A helical surface that mixes greasy side chains with charged ones poses an awkward problem: a binder has to displace water without leaving polar groups stranded. Our target, which has such a surface, is the CRISPR type III-B/RAMP module-associated protein Cmr5 from Bacillota.

Target sequence: MKQVCEKENNKTKTEYRALVRSLPSMIQTNGFAAVIAFLYAKRLKNTPHQKVYQTIFDWLKQQGILNSSDKEFIEAVTKQNRDGYKRMTWETMSLLDWLKRFAEGMIEVEPIKRQEAE

Starting minibinder, 88 residues: MSKAEKKVRKLLKKVKKAKSNKELIKLLKEFLKALDDIDNPGWKWLGKLIARELIKIIEEPGKEFKKIHKYIKRILKEFIKMIKRREQ

In silico complex, binder last:
């Protein structure tokens, strides 16, 4: 039985935050294409990896770097020349900066656990 | 100013006047519908993503309005900045 529960949703938020915070350094260390392959390998329905993978794909289509008709992100990446690859990397780094701020704020608005005052 | 920027700025103005989490959810749902008029598919897509994720966050129990209100204003201001930078 495939089920998304609220416990899994909270764990997913934590994993999402950790993922988006780690991706910029992974891109700098391993390269953009390697990171996209990593996300692809780990993508499952309703996982942070699938969510980020699809978000980046759609963003790059919106920026005009990838064609709106492209169906497979991995394949679209391999068709890019050197300029396209650099643009994909730069635009993805910009998006990740924004997603990171979003994810950090998501944690900040969680209820505070008060065990002891002071 | 683009349609996307105008709609996000309009939402921000309404959010600044909002006084409850319930009102914030209503405004975000109205924004989702307003996004259907945007011709830029990227901004439409990103705007819908932002609005849907924010609604989910606000609907969770224990969300203090003051913290949520500040967070949403910040996110919308960042979205406006991103749109302006890209449409320079």
């Amino acid at each position: 039985m495939k089920q998304v529960c609220e416990k899994e949703n909270n764990k997913t938020k934590t994993e999402y935050r950790a993922l988006v915070r780690s991706l910029p350094s992974m891109i700098q260390t391993n390269g953009f294409a390697a990171v996209i392959a990593f996300l692809y390998a780990k993508r499952l329905k309703n996982t942070p990896h699938q969510k980020v993978y699809q978000t980046i794909f759609d963003w790059l289509k919106q920026q005009g770097i990838l064609n709106s008709s492209d169906k497979e992100f991995i394949e679209a990446v391999t068709k890019q020349n050197r300029d396209g690859y650099k643009r994909m990397t730069w635009e993805t780094m910009s998006l990740l900066d924004w997603l990171k701020r979003f994810a950090e704020g998501m944690i900040e608005v969680e209820p505070i656990k008060r065990q002891e005052a002071e | 100013m683009s349609k996307a920027e105008k709609k996000v700025r309009k939402l921000l103005k309404k959010v600044k006047k909002a006084k409850s989490n319930k009102e914030l959810i209503k405004l975000l749902k109205e924004f989702l519908k307003a996004l259907d008029d945007i011709d830029n598919p990227g901004w439409k897509w990103l705007g819908k993503l932002i609005a849907r994720e924010l609604i989910k966050i606000i609907e969770e129990p224990g969300k203090e309005f003051k913290k949520i209100h500040k967070y949403i204003k910040r996110i919308l201001k960042e979205f406006i900045k991103m749109i302006k930078r890209r449409e320079q």

All structures and outcomes here are computed predictions, untested by experiment. Each trial swaps residues in the best binder so far, called the template.

The first trial, I75K, is predicted to be detrimental to binding relative to the starting template. It puts a charge in place of a hydrophobic side chain on the binder's fourth helix. Neither version docks convincingly, so contacts cannot explain the drop.

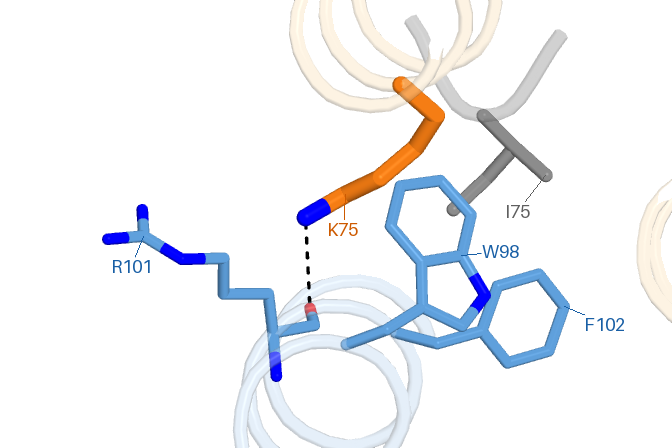
I75K near target W98, R101 and F102, with the old side chain gray, the new one orange and target residues blue. The close-ups each come from a single predicted structure, whose polar contacts are dashed; the text follows the consensus of the predictions, so the two can differ.

The F79N variant is expected to bind about as well as the template. A ring on helix 4 becomes a small amide, and the binder still has no reliable placement.

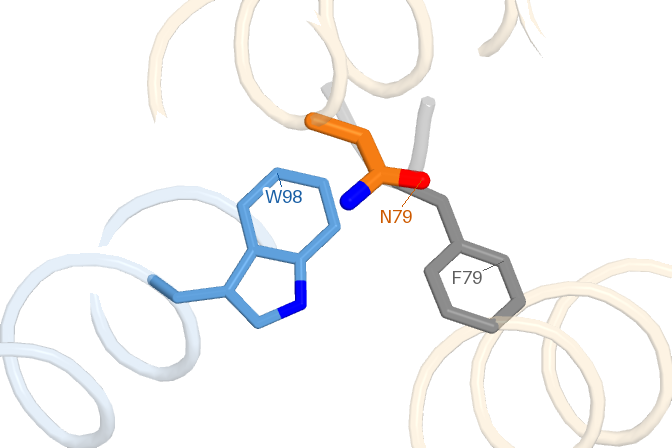
F79N near target W98.

Together, N40L, W45K and R74Y loosen predicted binding. They make a loop residue greasy, replace a helix 3 ring with a charge, and do the reverse on helix 4. With both placements uncertain, no single swap can be blamed.

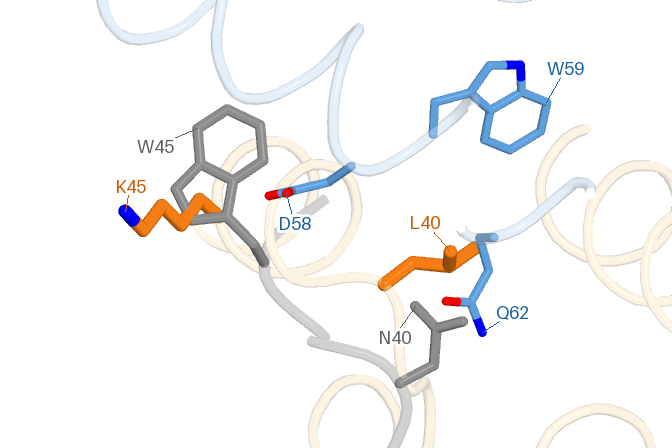
W45K and N40L with target D58, W59 and Q62, the old binder laid onto the new pose.

R74N brings essentially no change in computed affinity. The short, neutral asparagine finds no lasting partner on the target, and the starting design remains the template.

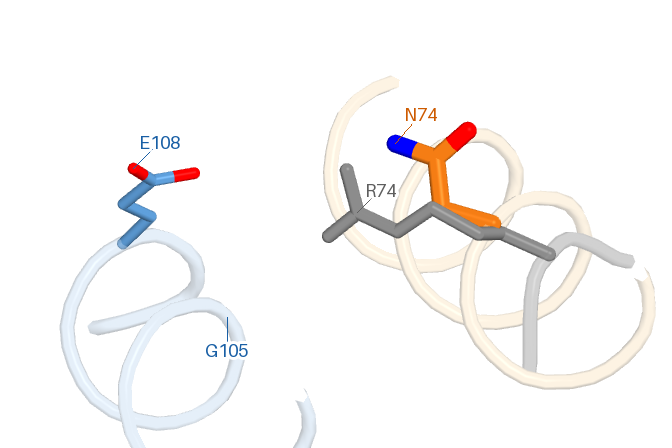
R74N near target G105 and E108.

The combination of E59K, R74Y and K81E is predicted to benefit binding. The binder now settles into a definite position, with Y74 against target R101, where a flat ring can suit arginine's flat charged group. Binder K59 and E81 make no sustained contact, though their reversed charges could act indirectly. The credit cannot be divided, and all three swaps enter the template.

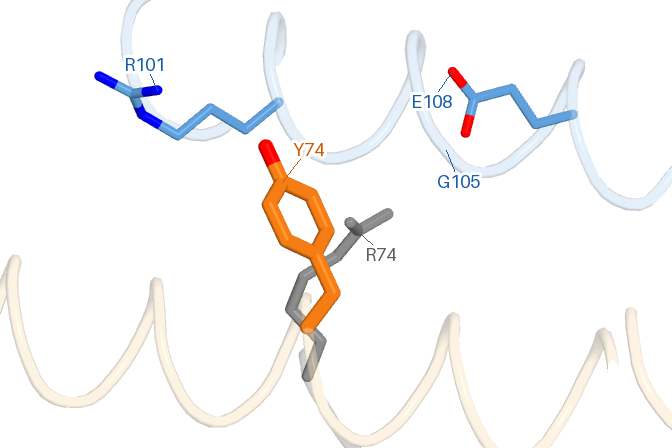
R74Y with target R101, G105 and E108.

Against this new template, E64Q is modelled as an equally good binder. This loop position engages the target neither as an acid nor as an amide, and the swap is set aside.

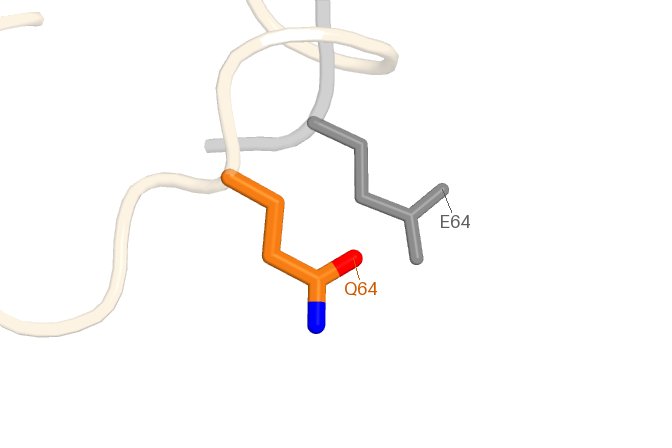
E64Q, with no target residue close enough to draw.

Y71L loosens binding in the prediction. On helix 4, the tyrosine hydrogen-bonds to the backbone of target F102 and rests against F102, G105, M106 and V109. Leucine offers neither the hydroxyl nor the broad ring, which may be why the docking becomes uncertain. Y71 stays.

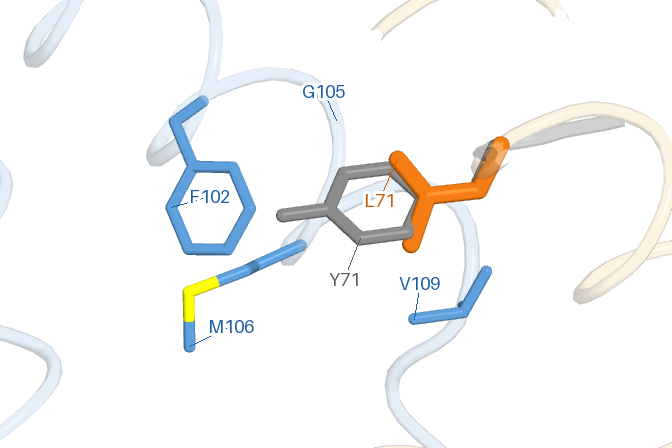
Y71L with target F102, G105, M106 and V109.

A trial combining I50V, L54Y and F79Y gives a large loss in predicted affinity. In the template, binder I50 leans on target W98, binder L54 meets target F102, and binder F79 grazes target W98. Shortening one side chain while making two larger and more polar plausibly spoils the fit around these rings. The variant has no dependable placement and is dropped.

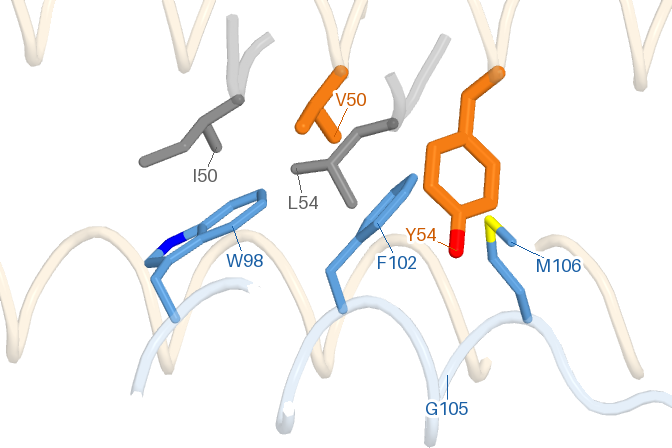
I50V and L54Y with target W98, F102, G105 and M106.

K67R is predicted to be neutral for binding. The helix 4 lysine only brushes target V109, whereas arginine hydrogen-bonds to the backbone of target E108. That bond may do little more than replace one to water, and the template keeps K67.

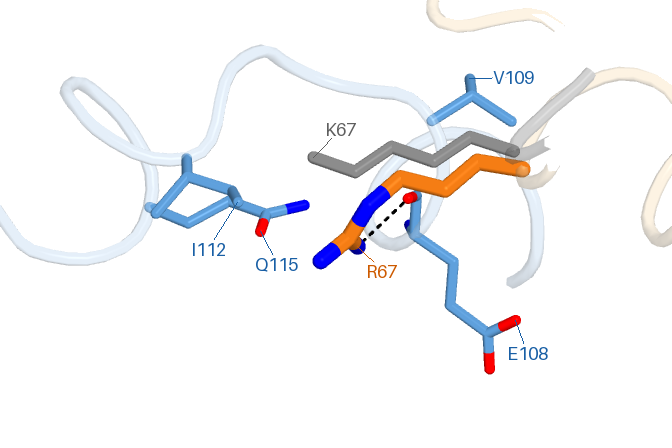
K67R with target E108, V109, I112 and Q115.

Compared with the template, I75R is expected to be the weaker binder. Isoleucine nestles against target W98 and F102, and with arginine the binder loses its defined position. Burying a charge beside those rings is probably costly, which would also fit the earlier I75K result.

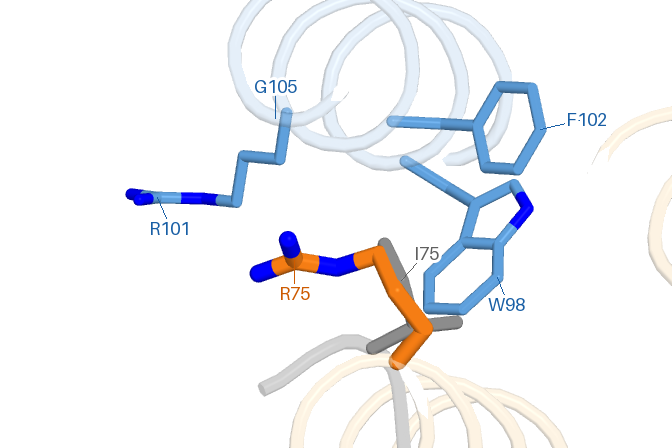
I75R with target W98, R101, F102 and G105.

W43L tightens modelled binding and joins the template. The helix 3 tryptophan lies against target W59, while leucine makes no persistent contact. Elsewhere, binder R86 gains contact with W59, and binder M82 parts from target S94. Removing a bulky ring may let this end of the binder settle more comfortably, so an existing contact is not always worth keeping.

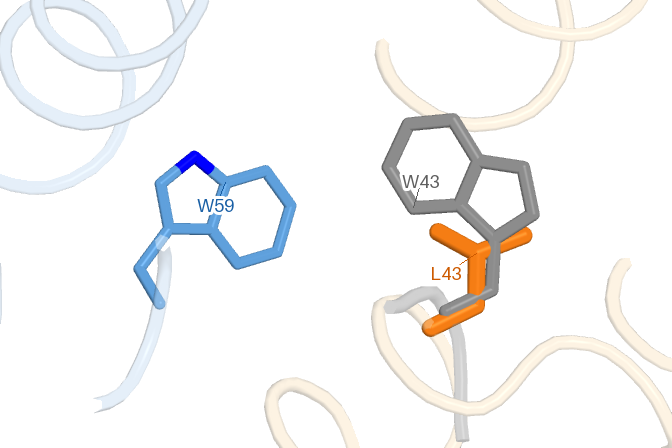
W43L beside target W59.

With G42H, I68N and I75Y together, computed affinity falls sharply. Beforehand, binder G42 skims target W59, Q62 and Q63, binder I68 has no regular partner, and binder I75 sits against target W98 and F102. Afterward, no clear docking emerges. New rings at binder positions 42 and 75 could crowd the interface, but the trial isolates none of the swaps, and none is kept.

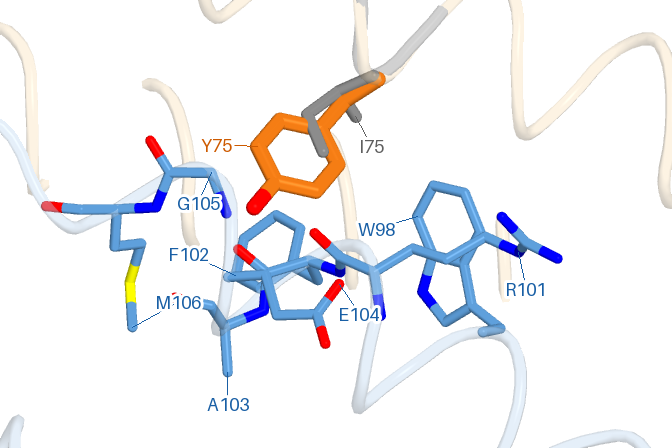
I75Y laid onto the earlier design's pose, with target residues including W98, R101, F102 and M106.

L54W is predicted to be detrimental to binding. Leucine touches target F102, and tryptophan extends that reach to G105 and V109. Binder L46, K63 and Y71 also pick up target W98, V109 and E108, respectively. However, Y71 loses its hydrogen bond to the backbone of target F102. The larger ring may force a poorer fit despite the added contacts, and L54 stays.

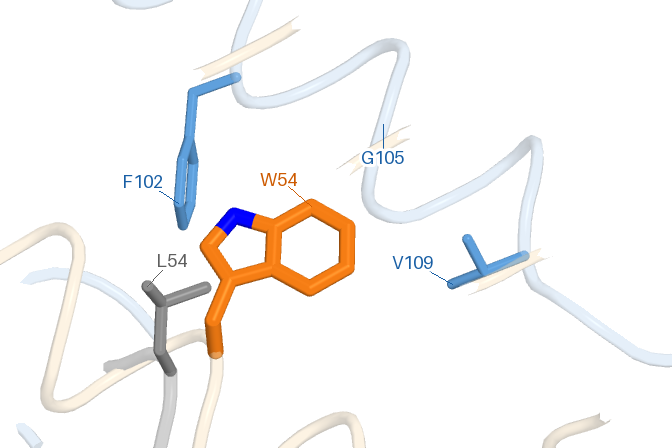
L54W with target F102, G105 and V109.

Tried on the template that now carries L43, E64Q is predicted to be a far stronger binder and is adopted. Neither loop side chain holds on to the target, but the interface shifts. Binder L46 gains target W98, and binder L49 and I50 gain target F102. Meanwhile, binder L54 and I75 leave F102, and Y71 gives up its hydrogen bond there, so that bond appears dispensable.

Closer packing of helix 3 over the target's rings may underlie the gain, though the contacts do not explain how removing a loop charge brings it about. The same swap was neutral before W43L, which suggests that its effect depends on the background.

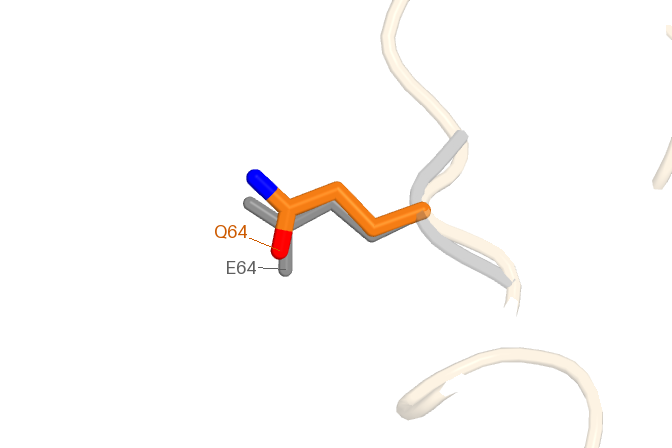
E64Q with the old binder laid onto the new pose and no target residue close enough to draw.

Y74K tightens predicted binding and is carried forward. By now the tyrosine only grazes target R101. Lysine has no stable contact, and binder I75 loses its packing against target W98, so the contacts leave this gain unexplained. One possibility is that a flexible, charged side chain better suits a position at the edge of the interface.

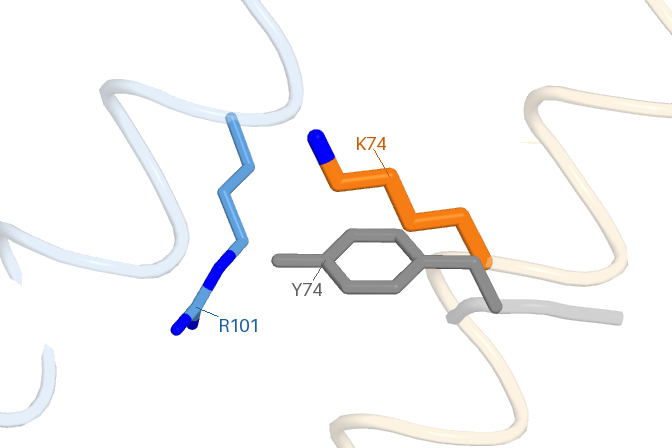
Y74K near target R101.

R86V causes a large loss in modelled affinity. The helix 4 arginine lies against target W90, forms a salt bridge with target E91 and hydrogen-bonds to target S94. Short, nonpolar valine cannot supply those polar interactions, and the binder no longer docks reliably. R86 probably serves as an anchor, and it stays.

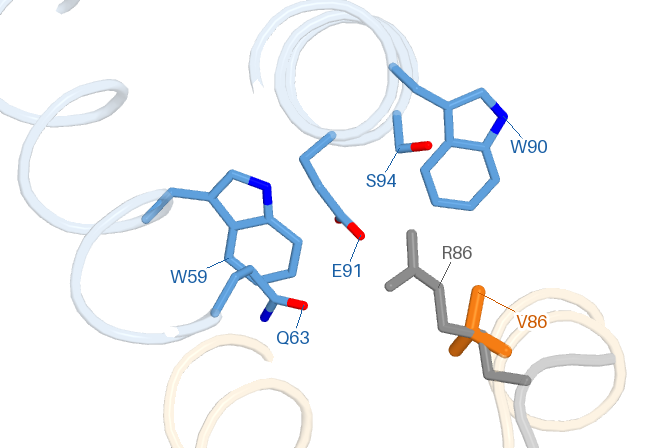
R86V with target W59, Q63, W90, E91 and S94.

The best design overall is the template left by Y74K, which is predicted to bind far better than the start and has a confidently modelled interface. Its net changes are W43L, E59K, E64Q, R74K and K81E. None of these side chains is a steady contact in that interface, suggesting that any help they give is indirect.

Final sequence: MSKAEKKVRKLLKKVKKAKSNKELIKLLKEFLKALDDIDNPGLKWLGKLIARELIKIIKEPGKQFKKIHKYIKKILKEFIEMIKRREQ

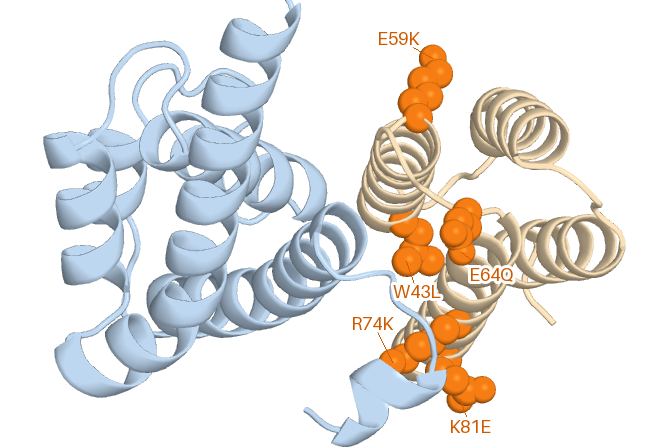
The final complex, with the target pale blue, the binder pale orange and side chains that differ from the start as orange spheres.

For this target, the predictions favor a hydrophobic face, built from binder helices 3 and 4, that covers target W59, W98 and F102. Binder W45 and L46 meet W59; L46, I50, F79 and M82 surround W98; and L49, I50 and I57 cover F102. Several of these positions were never varied alone, so their roles rest on the modelled structure.

Around that face, the predictions favor side chains that combine packing with polar bonds. The best supported are arginine at binder position 86, reaching target W90, E91 and S94, and tyrosine at 71, which ends up against target G105 and V109 with a hydrogen bond to the R101 backbone. Binder E60 and E78 add salt bridges to target K13 and R101, respectively, while binder K63 bonds to the backbone of target G105 and M106.

Away from direct contact, the favored binder residues are leucine at 43, glutamine at 64 alongside it, and lysine at 74. The predictions argue against a positive charge at 75, a bulky ring at 54, and trading Y71 or R86 for a smaller, purely greasy side chain.